The starting design was a 67-residue minibinder directed at DNA adenine methylase from Bartonella, whose sequence here may cover just one domain.

Target sequence: MKEESFTQTLFAWMGGKHYLRKKIIPILNSIEHETYVEPFLGSGVIFLNKKPAKYSVINDLNGEITNLFQCVQNHFDDLAKRLEWFVCSRQLFFDLAAIDPEELSKVEKAARFLFLQRCVMYGKKEYVSFSFGRKKPIAFNPEKLLSRMRRVRQKLL

Starting design: MSDEERERRQLERIRRFLADPDEDLVAVLIWNGGDVDVVRAPRTDEEPVRIFQGASAEALLEALRGS

This is the structural model for those sequences.
Amino acid sequence: MKEESFTQTLFAWMGGKHYLRKKIIPILNSIEHETYVEPFLGSGVIFLNKKPAKYSVINDLNGEITNLFQCVQNHFDDLAKRLEWFVCSRQLFFDLAAIDPEELSKVEKAARFLFLQRCVMYGKKEYVSFSFGRKKPIAFNPEKLLSRMRRVRQKLL
Amino acid sequence: MSDEERERRQLERIRRFLADPDEDLVAVLIWNGGDVDVVRAPRTDEEPVRIFQGASAEALLEALRGS
């Protein structure tokens, strides 16, 4: 059986626990527990990279985060299809940013959220900016993102 | 207090709580600011990974206790 590698998160989140994972995950893995509860999931870096418990309950007060993970878990094909049509453009970024997310379906909200989060500079949720026009590709590459989404989905099953 | 001292204190709290032999249920609350709490998690047996929709930590824990 292959040893599992690090599971990359789908987006960066301000206040995320990326720096803490190297300290927290070994502690969690060293102690047996049947049920794991993570009330403030964020990008999910701790949950996705700790040893799986028999039962896990994950949550975040931000409903767009929980909706995204629910869609990856339960509506993966529909979400993937919508993301395949997204292109890295300034116009799409501003059009999606202007939409009231409460007017969208669950899958539409998830696709919008993920695109916007990957297009903002380093995931700053209170500051929406677009990095389009850099010489390097922007953080939204549908093929690479879909591969990450499949790996994340495996952790949600 | 420095961020490193806060983190060390929080990790020590986690270790002390998890060393308690009384329970095998763990809830780890990792706040946006990096603060960490550890509480006793109610038992659940619904599905391997359950995703709540936008709950506060208190509402989540109450829902789990109501099972």
């Amino acid at each position: 059986m292959k040893e599992e590698s690090f599971t990359q998160t789908l987006f960066a989140w301000m206040g995320g626990k990326h720096y803490l994972r190297k300290k927290i995950i070994p502690i969690l893995n060293s102690i047996e527990h049947e049920t794991y509860v993570e009330p403030f999931l964020g990008s999910g870096v701790i949950f996705l990279n700790k040893k799986p418990a028999k039962y896990s309950v994950i949550n975040d007060l931000n409903g767009e985060i929980t909706n995204l993970f629910q869609c990856v878990q339960n509506h993966f094909d529909d979400l993937a299809k919508r993301l395949e049509w997204f292109v890295c453009s300034r116009q799409l970024f501003f059009d999606l940013a202007a939409i009231d997310p409460e007017e969208l379906s669950k899958v539409e909200k998830a696709a919008r959220f993920l695109f916007l989060q990957r297009c903002v500079m380093y995931g700053k949720k209170e500051y929406v900016s677009f990095s389009f026009g850099r010489k390097k590709p922007i953080a939204f590459n549908p093929e690479k993102l879909l591969s990450r989404m499949r790996r994340v989905r495996q952790k949600l099953l | 207090m420095s961020d490193e001292e806060r983190e060390r204190r929080q990790l020590e709290r986690i270790r002390r709580f998890l060393a308690d032999p009384d329970e095998d249920l763990v809830a780890v609350l990792i706040w946006n600011g990096g603060d960490v709490d550890v509480v006793r998690a109610p038992r659940t047996d619904e599905e391997p990974v359950r995703i709540f929709q936008g709950a506060s930590a208190e509402a989540l824990l109450e829902a789990l206790r109501g099972s």

All structures and binding effects described here were computed, and none was measured.

The binder's strand 1 paired with the target backbone at T35 and V37, and its strand 3 with target S56 and I58. Helix 1 lay along target K23 and I27, while helix 2 covered target V37, P39 and V57. A script chose the substitutions, and each step was compared with the reference, the best design up to that point. Substitutions always refer to the binder.

## Step 1: A27H, P48R, F52H

In strand 1, A27 touched target V37. Loop residue P48 made a backbone hydrogen bond to target S56, and F52 in strand 3 paired with target I58 and touched N59.

Predicted binding went up, and this became the reference. The pose shifted, with H27 pairing with target E34 and T35, while H52 kept the old contacts. R48 added hydrogen bonds to the target backbone at A53, K155 and L157. Arginine's reach may have helped, though no substitution was tested alone.

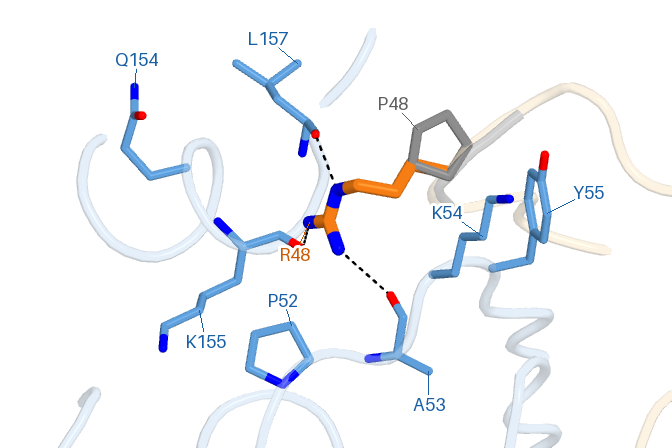
P48R near target A53, K155 and L157, with the old side chain gray, the new one orange and target residues blue. These views use one predicted model apiece and draw its polar contacts as dashes; some don't hold up in repeat predictions, and the text doesn't count them.

## Step 2: V26H, N32Q, D45E, A55G

V26 in strand 1 touched target E34. In the loops, N32 met target F40, D45 met target Y55, and A55 hydrogen-bonded through its backbone to target N59.

The computed verdict was neutral, so the reference stood. H26 gained a hydrogen bond to target T35, Q32 reached target P39, and E45 stayed against target Y55. Binder residues 54 and 55 lost backbone bonds, perhaps cancelling the gains.

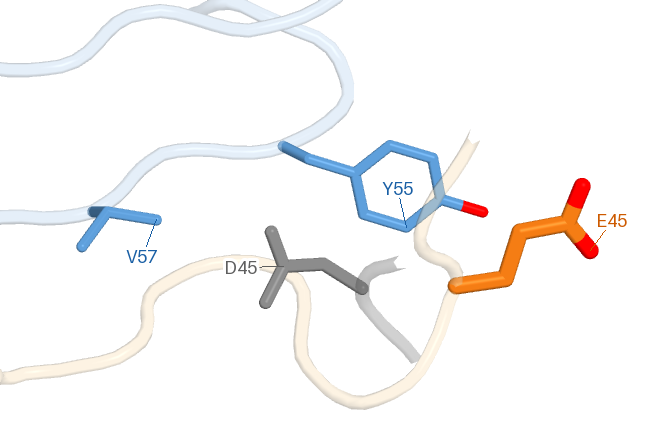
D45E beside target Y55 and V57.

## Step 3: R50Q, G54F

R50 in strand 3 paired with target S56 and I58. Loop residue G54 made backbone bonds to target N59 and D60.

In the model, these substitutions made the binder stickier, and both were carried forward. Q50 preserved the pairing and rested against target V57, while F54 kept only the bond to target N59. Binder Q53 also gained contact with target L61. These small changes did not clearly explain the improvement.

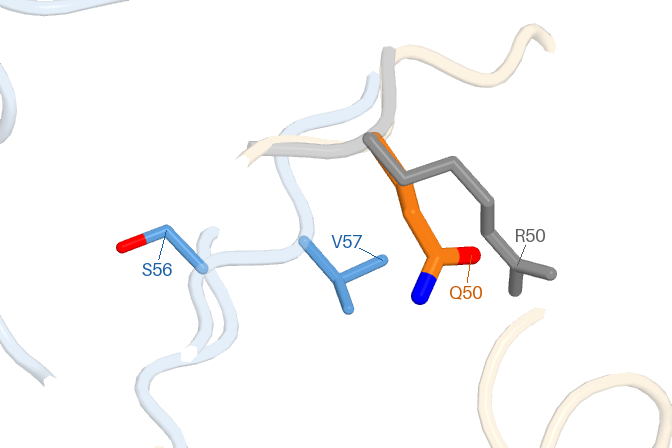
R50Q beside target S56 and V57.

## Step 4: Q50F, H52S

Both positions lay in strand 3. Q50 touched target V57, H52 touched target N59, and their backbones paired along target S56, I58 and D60.

Expected binding went down, and the pair was discarded. The pairing survived and S52 hydrogen-bonded to target N59, but binder L64 lost target V57. The aromatic ring at 50 may have disturbed the packing around that valine, or serine may have covered too little surface.

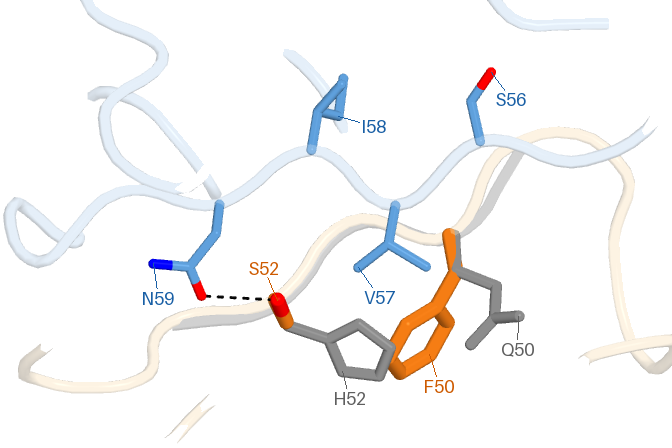
H52S and Q50F along target S56, V57, I58 and N59.

## Step 5: Q50I, L60E

Q50 lay against target V57. L60, in helix 2, covered target V37, P39, V57 and N59.

The prediction was a large loss, leaving the reference unchanged. No reliable bound arrangement emerged. Placing a charged glutamate on a mostly nonpolar patch was a plausible cause, although Q50I could have contributed.

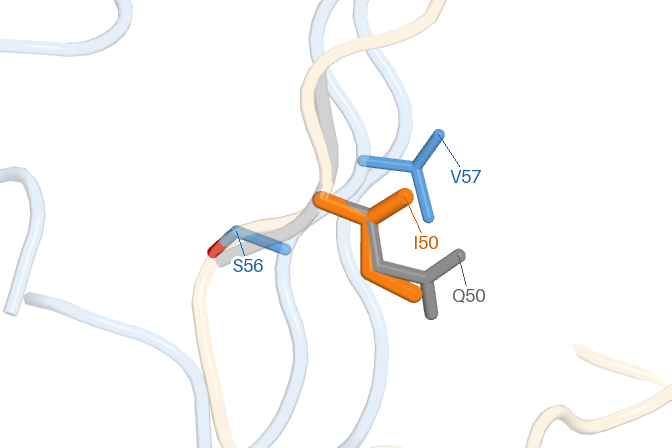
Q50I beside target S56 and V57.

## Step 6: L18K, R43Y, H52Y, L64F

L18 in helix 1 grazed target I31 and E32, and loop residue R43 formed a salt bridge with target E34. H52 touched target N59, and L64 in helix 2 touched target V57.

The modelled binder became less sticky and was set aside. K18 made no lasting contact, Y43 lay against target T35 and Y55, Y52 met target V57, and F64 added target V37. The new aromatic contacts may not have repaid the lost salt bridge and binder L60's separation from target V57.

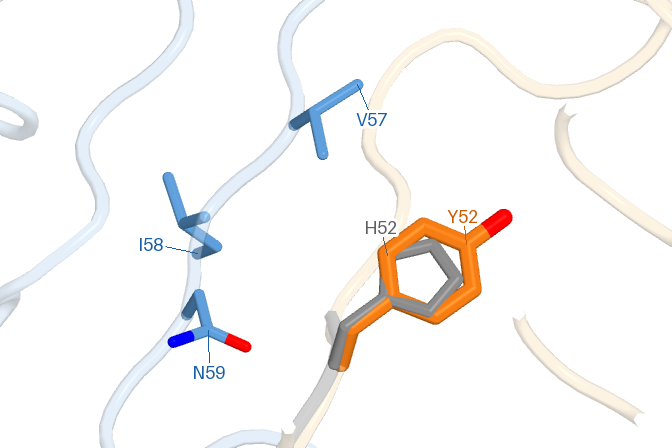
H52Y beside target V57, I58 and N59.

## Step 7: E47G, Q50F

Loop residue E47 only brushed target Y55, while Q50 paired with target S56 and I58 and touched V57.

Predicted binding fell sharply, and neither substitution was kept. The binder could not be placed with confidence. Q50F had allowed a defined pose in step 4, so glycine may have added harmful flexibility just ahead of strand 3.

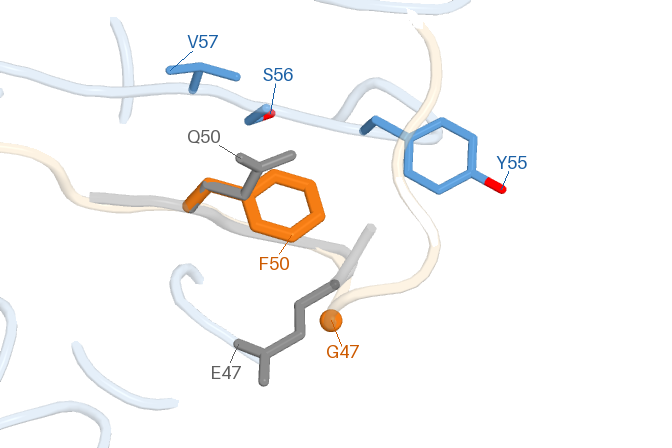
Q50F and E47G near target Y55, S56 and V57.

## Step 8: L29V, I51L, F54L

L29 in strand 1 paired with target T35 and V37 and nestled among L28, I31, H33 and Y36. I51 in strand 3 sat against target I58, T66, F69, Q70 and Q73. F54 bonded through its backbone to target N59.

The computed verdict was a large loss, and the reference held. The pose became uncertain. All three replacements were hydrophobic, so side-chain length and branching probably mattered, though the culprit could not be identified.

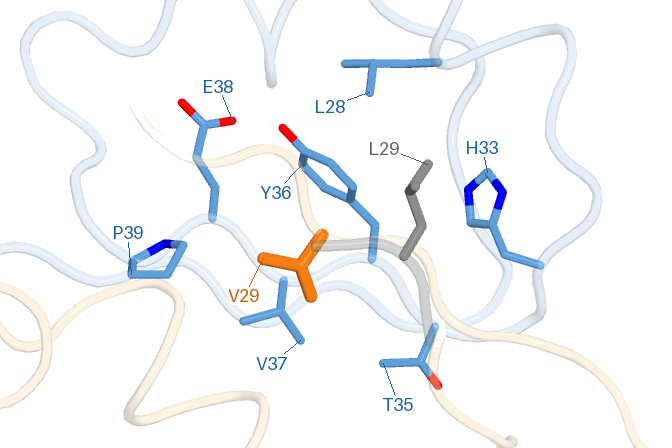
L29V, laid onto the earlier design's pose, near target L28, H33, T35, Y36 and V37.

## Step 9: H27R, Q50W

H27 paired strand 1 with target E34 and T35, and Q50 paired strand 3 with target S56 and I58.

These substitutions left the binder far less sticky in the prediction and were dropped. No dependable complex was found. Larger side chains on both paired strands may have hindered their approach, but there were no contacts to confirm this.

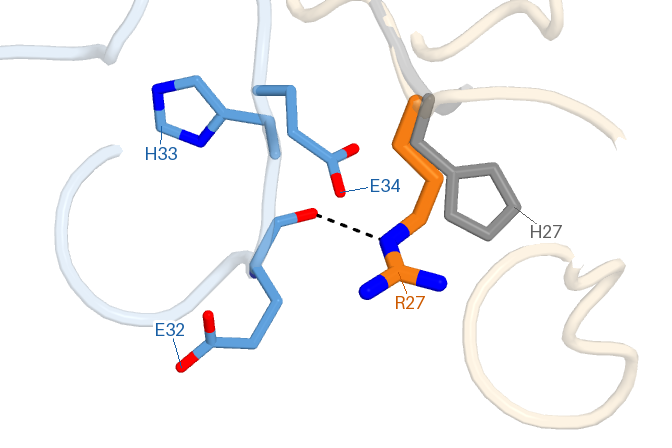
H27R near target E32, H33 and E34.

## Step 10: V28W, E46V, Q53H, L60W

V28 in strand 1 touched target T35 and V37, and loop residue E46 skimmed target Y55. Q53, also in a loop, lay against target L61, G63 and T66. L60 covered target V37, P39, V57 and N59.

Expected binding went down steeply, so nothing was retained. W28 and V46 kept the old contacts, and H53 and W60 reached additional target residues. However, binder H52 lost its backbone bond to target D60, and binder A57 left target P39. The added bulk may have pried neighboring contacts apart.

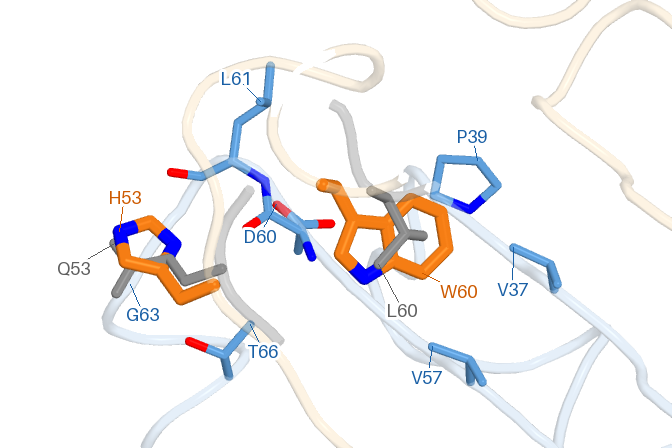
Q53H and L60W near target V37, P39, V57, D60, L61 and T66.

## Step 11: L18P, L60N

L18 lay at the fringe of the interface near target I31 and E32, while L60 covered the patch around target P39 and V57.

The model's verdict was a large loss, and the reference remained. The binder had no trustworthy placement. Proline could have broken helix 1, and polar asparagine probably suited the patch poorly.

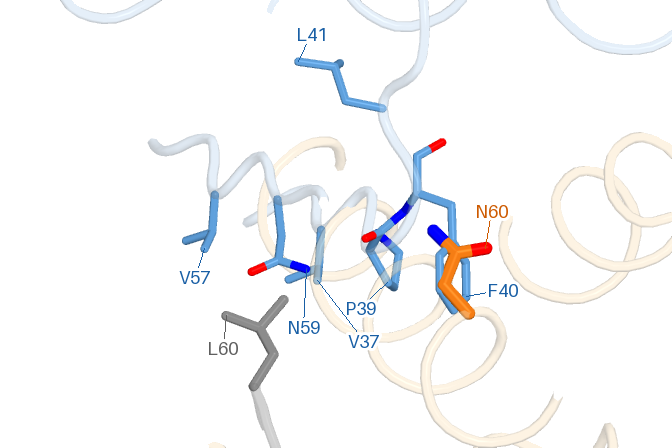
L60N, laid onto the earlier design's pose, near target V37, P39, V57 and N59.

## Step 12: V26R, N32D

V26, early in strand 1, touched target E34. N32, just past that strand, touched target F40.

The pair made the binder stickier in the model and formed the new reference. R26 added contact and a hydrogen bond with target T35, while D32 stayed against target F40. Histidine had made a similar bond in step 2 without a net gain, so arginine's positive charge near target E34 may have mattered. A contribution from D32 could not be excluded.

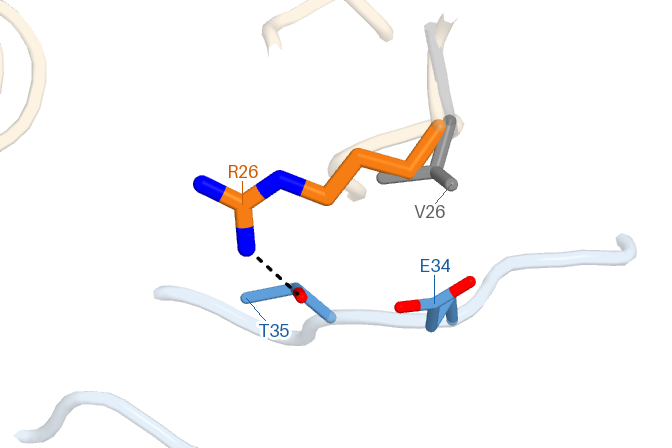
V26R beside target E34 and T35.

## Step 13: I30W, E47L

I30 in strand 1 rested on target V37 and P39, and E47 lightly touched target Y55.

Predicted binding went down, and both substitutions were left behind. The new residues kept the same partners, but binder H27 lost its pairing with target E34 and T35, and binder L11 left target I27. Tryptophan may have pushed strand 1 out of position.

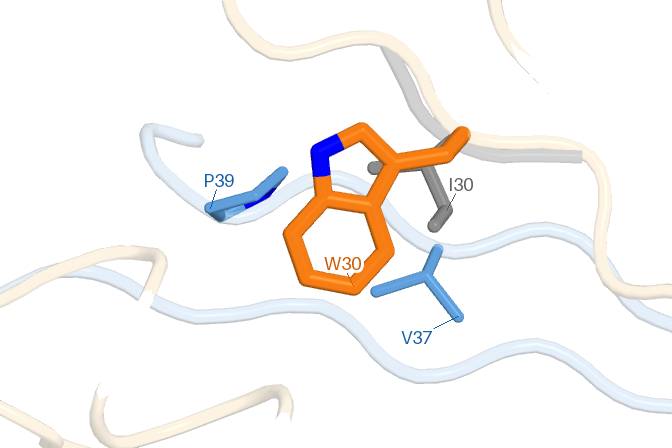
I30W against target V37 and P39.

## Step 14: E7Y, E47P, V49I, Q53G

E7 in helix 1 formed a salt bridge with target K23, and E47 grazed target Y55. V49 in strand 3 touched target F47, I58 and L156 and bonded to Q73. Q53 lay against target L61, G63 and T66.

The computed verdict was a gain, and all four entered the reference. Y7 traded the salt bridge for packing against target I24 and I27, and binder L11 reached target I31. I49 retained target F47 and L156, G53 kept only a backbone bond to target N59, and P47 remained peripheral. Better nonpolar coverage by helix 1 or a stiffer loop at P47 could have outweighed the lost contacts.

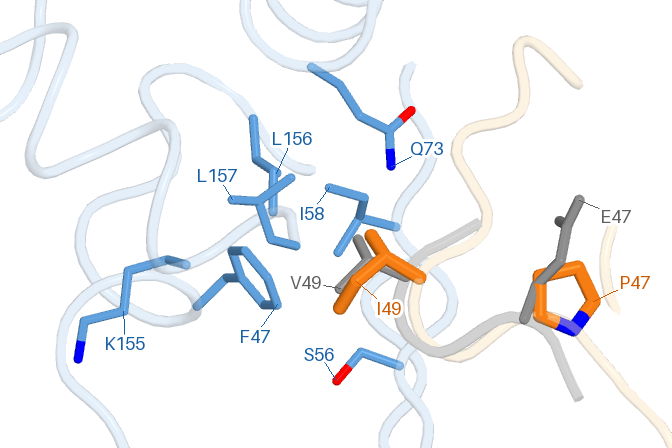
V49I and E47P near target F47, S56, I58 and L156.

## Step 15: R48A, I51F, L60E

R48 hydrogen-bonded to the target backbone at A53 and L157. I51 occupied the site formed by target I58, T66, F69, Q70 and Q73, and L60 covered target P39, V57 and N59.

The modelled binder became much less sticky and was rejected. A48 kept only its backbone pairing, F51 lost target T66 and Q73, and E60 merely grazed target V57. Binder H52 also unpaired from target I58 and D60. Any of the three could have contributed.

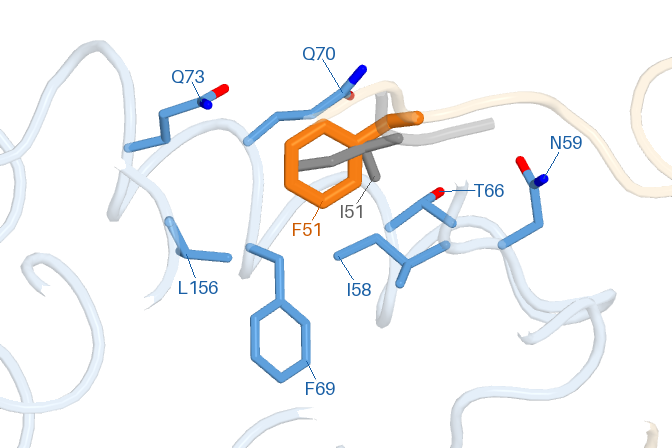
I51F among target I58, T66, F69, Q70 and Q73.

## Step 16: R26L, L60W

R26 touched target E34 and hydrogen-bonded to T35, while L60 lay over target P39, V57 and N59.

Expected binding dropped heavily, and the reference was unchanged. L26 could not make the side-chain hydrogen bond. W60 touched target V37 and V57 but left P39 and N59, and binder I30 and L64 lost nearby contacts. As in step 10, tryptophan seemed to crowd its neighbors.

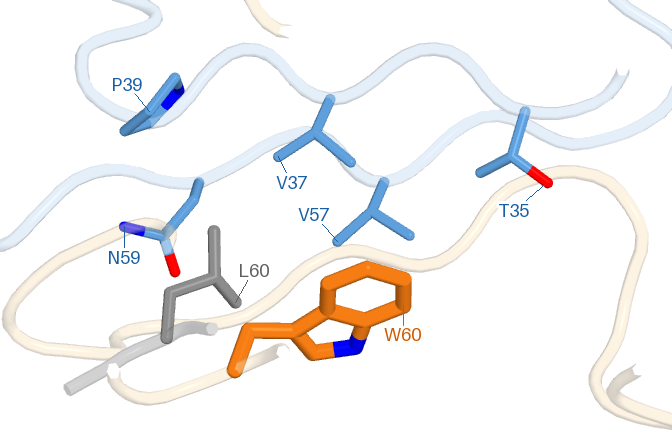
L60W near target V37, P39, V57 and N59.

## Step 17: E4D, L18A, V38L, I49A

E4 in helix 1 formed a salt bridge with target K23. L18 and strand 2 residue V38 brushed target I31, and I49 sat against target F47 and L156.

The predicted verdict was a large loss, so none was adopted. D4 made no stable contact, while A18 and L38 stayed marginal. A49 gained backbone bonds but lost target F47, and binder Y7 left target I24. The shorter side chains at 4 and 49 probably could not reach their former partners.

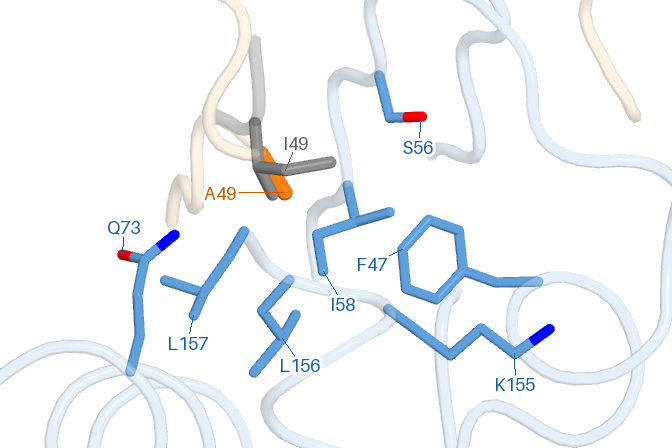
I49A near target F47, I58, Q73 and L156.

## Step 18: Y7R, I51S

Y7 lay against target I24 and I27, and I51 filled the site around target I58 and F69.

In the model, these substitutions made the binder far less sticky, and they were discarded. No convincing pose remained. Both put polar groups where nonpolar surfaces had met, which likely weakened the interface in two separate places.

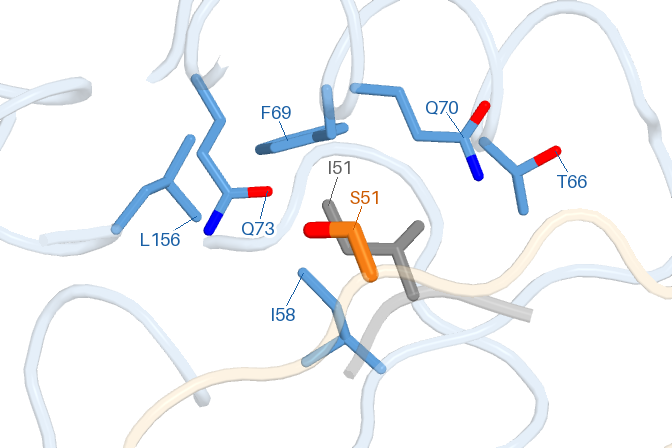
I51S among target I58, T66, F69, Q70 and Q73.

## What the predictions favored

The best design came from step 14 and combined the substitutions of steps 1, 3, 12 and 14. Its predicted binding was far better than that of the start, with a confidently modelled interface.

Final design: MSDEERYRRQLERIRRFLADPDEDLRHVLIWDGGDVDVVRAPRTDEPRIQIHGFASAEALLEALRGS

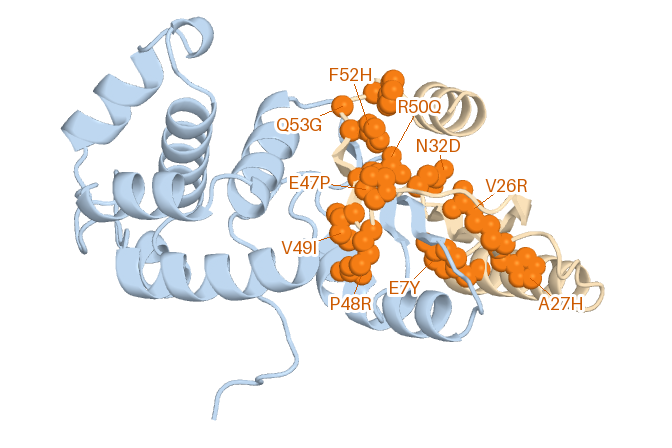
The whole final complex, with the target pale blue, the binder pale orange and side chains that differ from the start as orange spheres.

Because substitutions always came in groups, preferences at single positions remained inferences. The predictions favored two paired strands: binder H27 and L29 along target E34 to V37, and binder residues 48 to 52 along target S56 to D60.

Around these strands, they favored closely fitting hydrophobic side chains. Binder L29 and the unvaried W31 covered the region around target L28, I49 met target F47 and L156, I51 met target I58 and F69, and L60 met target P39 and V57. Binder Y7 and L11 covered the target helix at I27. At the edges, long charged side chains suited the surface: binder E4 at target K23, R26 and R43 near target E34, and R48 at the target backbone.

The predictions argued against tryptophan at binder positions 28, 30 and 60, large hydrophobic or branched replacements for Q50, and shrinking L29 or I49. Every variant that replaced I51 or L60 fared far worse in the models, whether the new residue was polar or hydrophobic, so the predictions favored leaving both in place.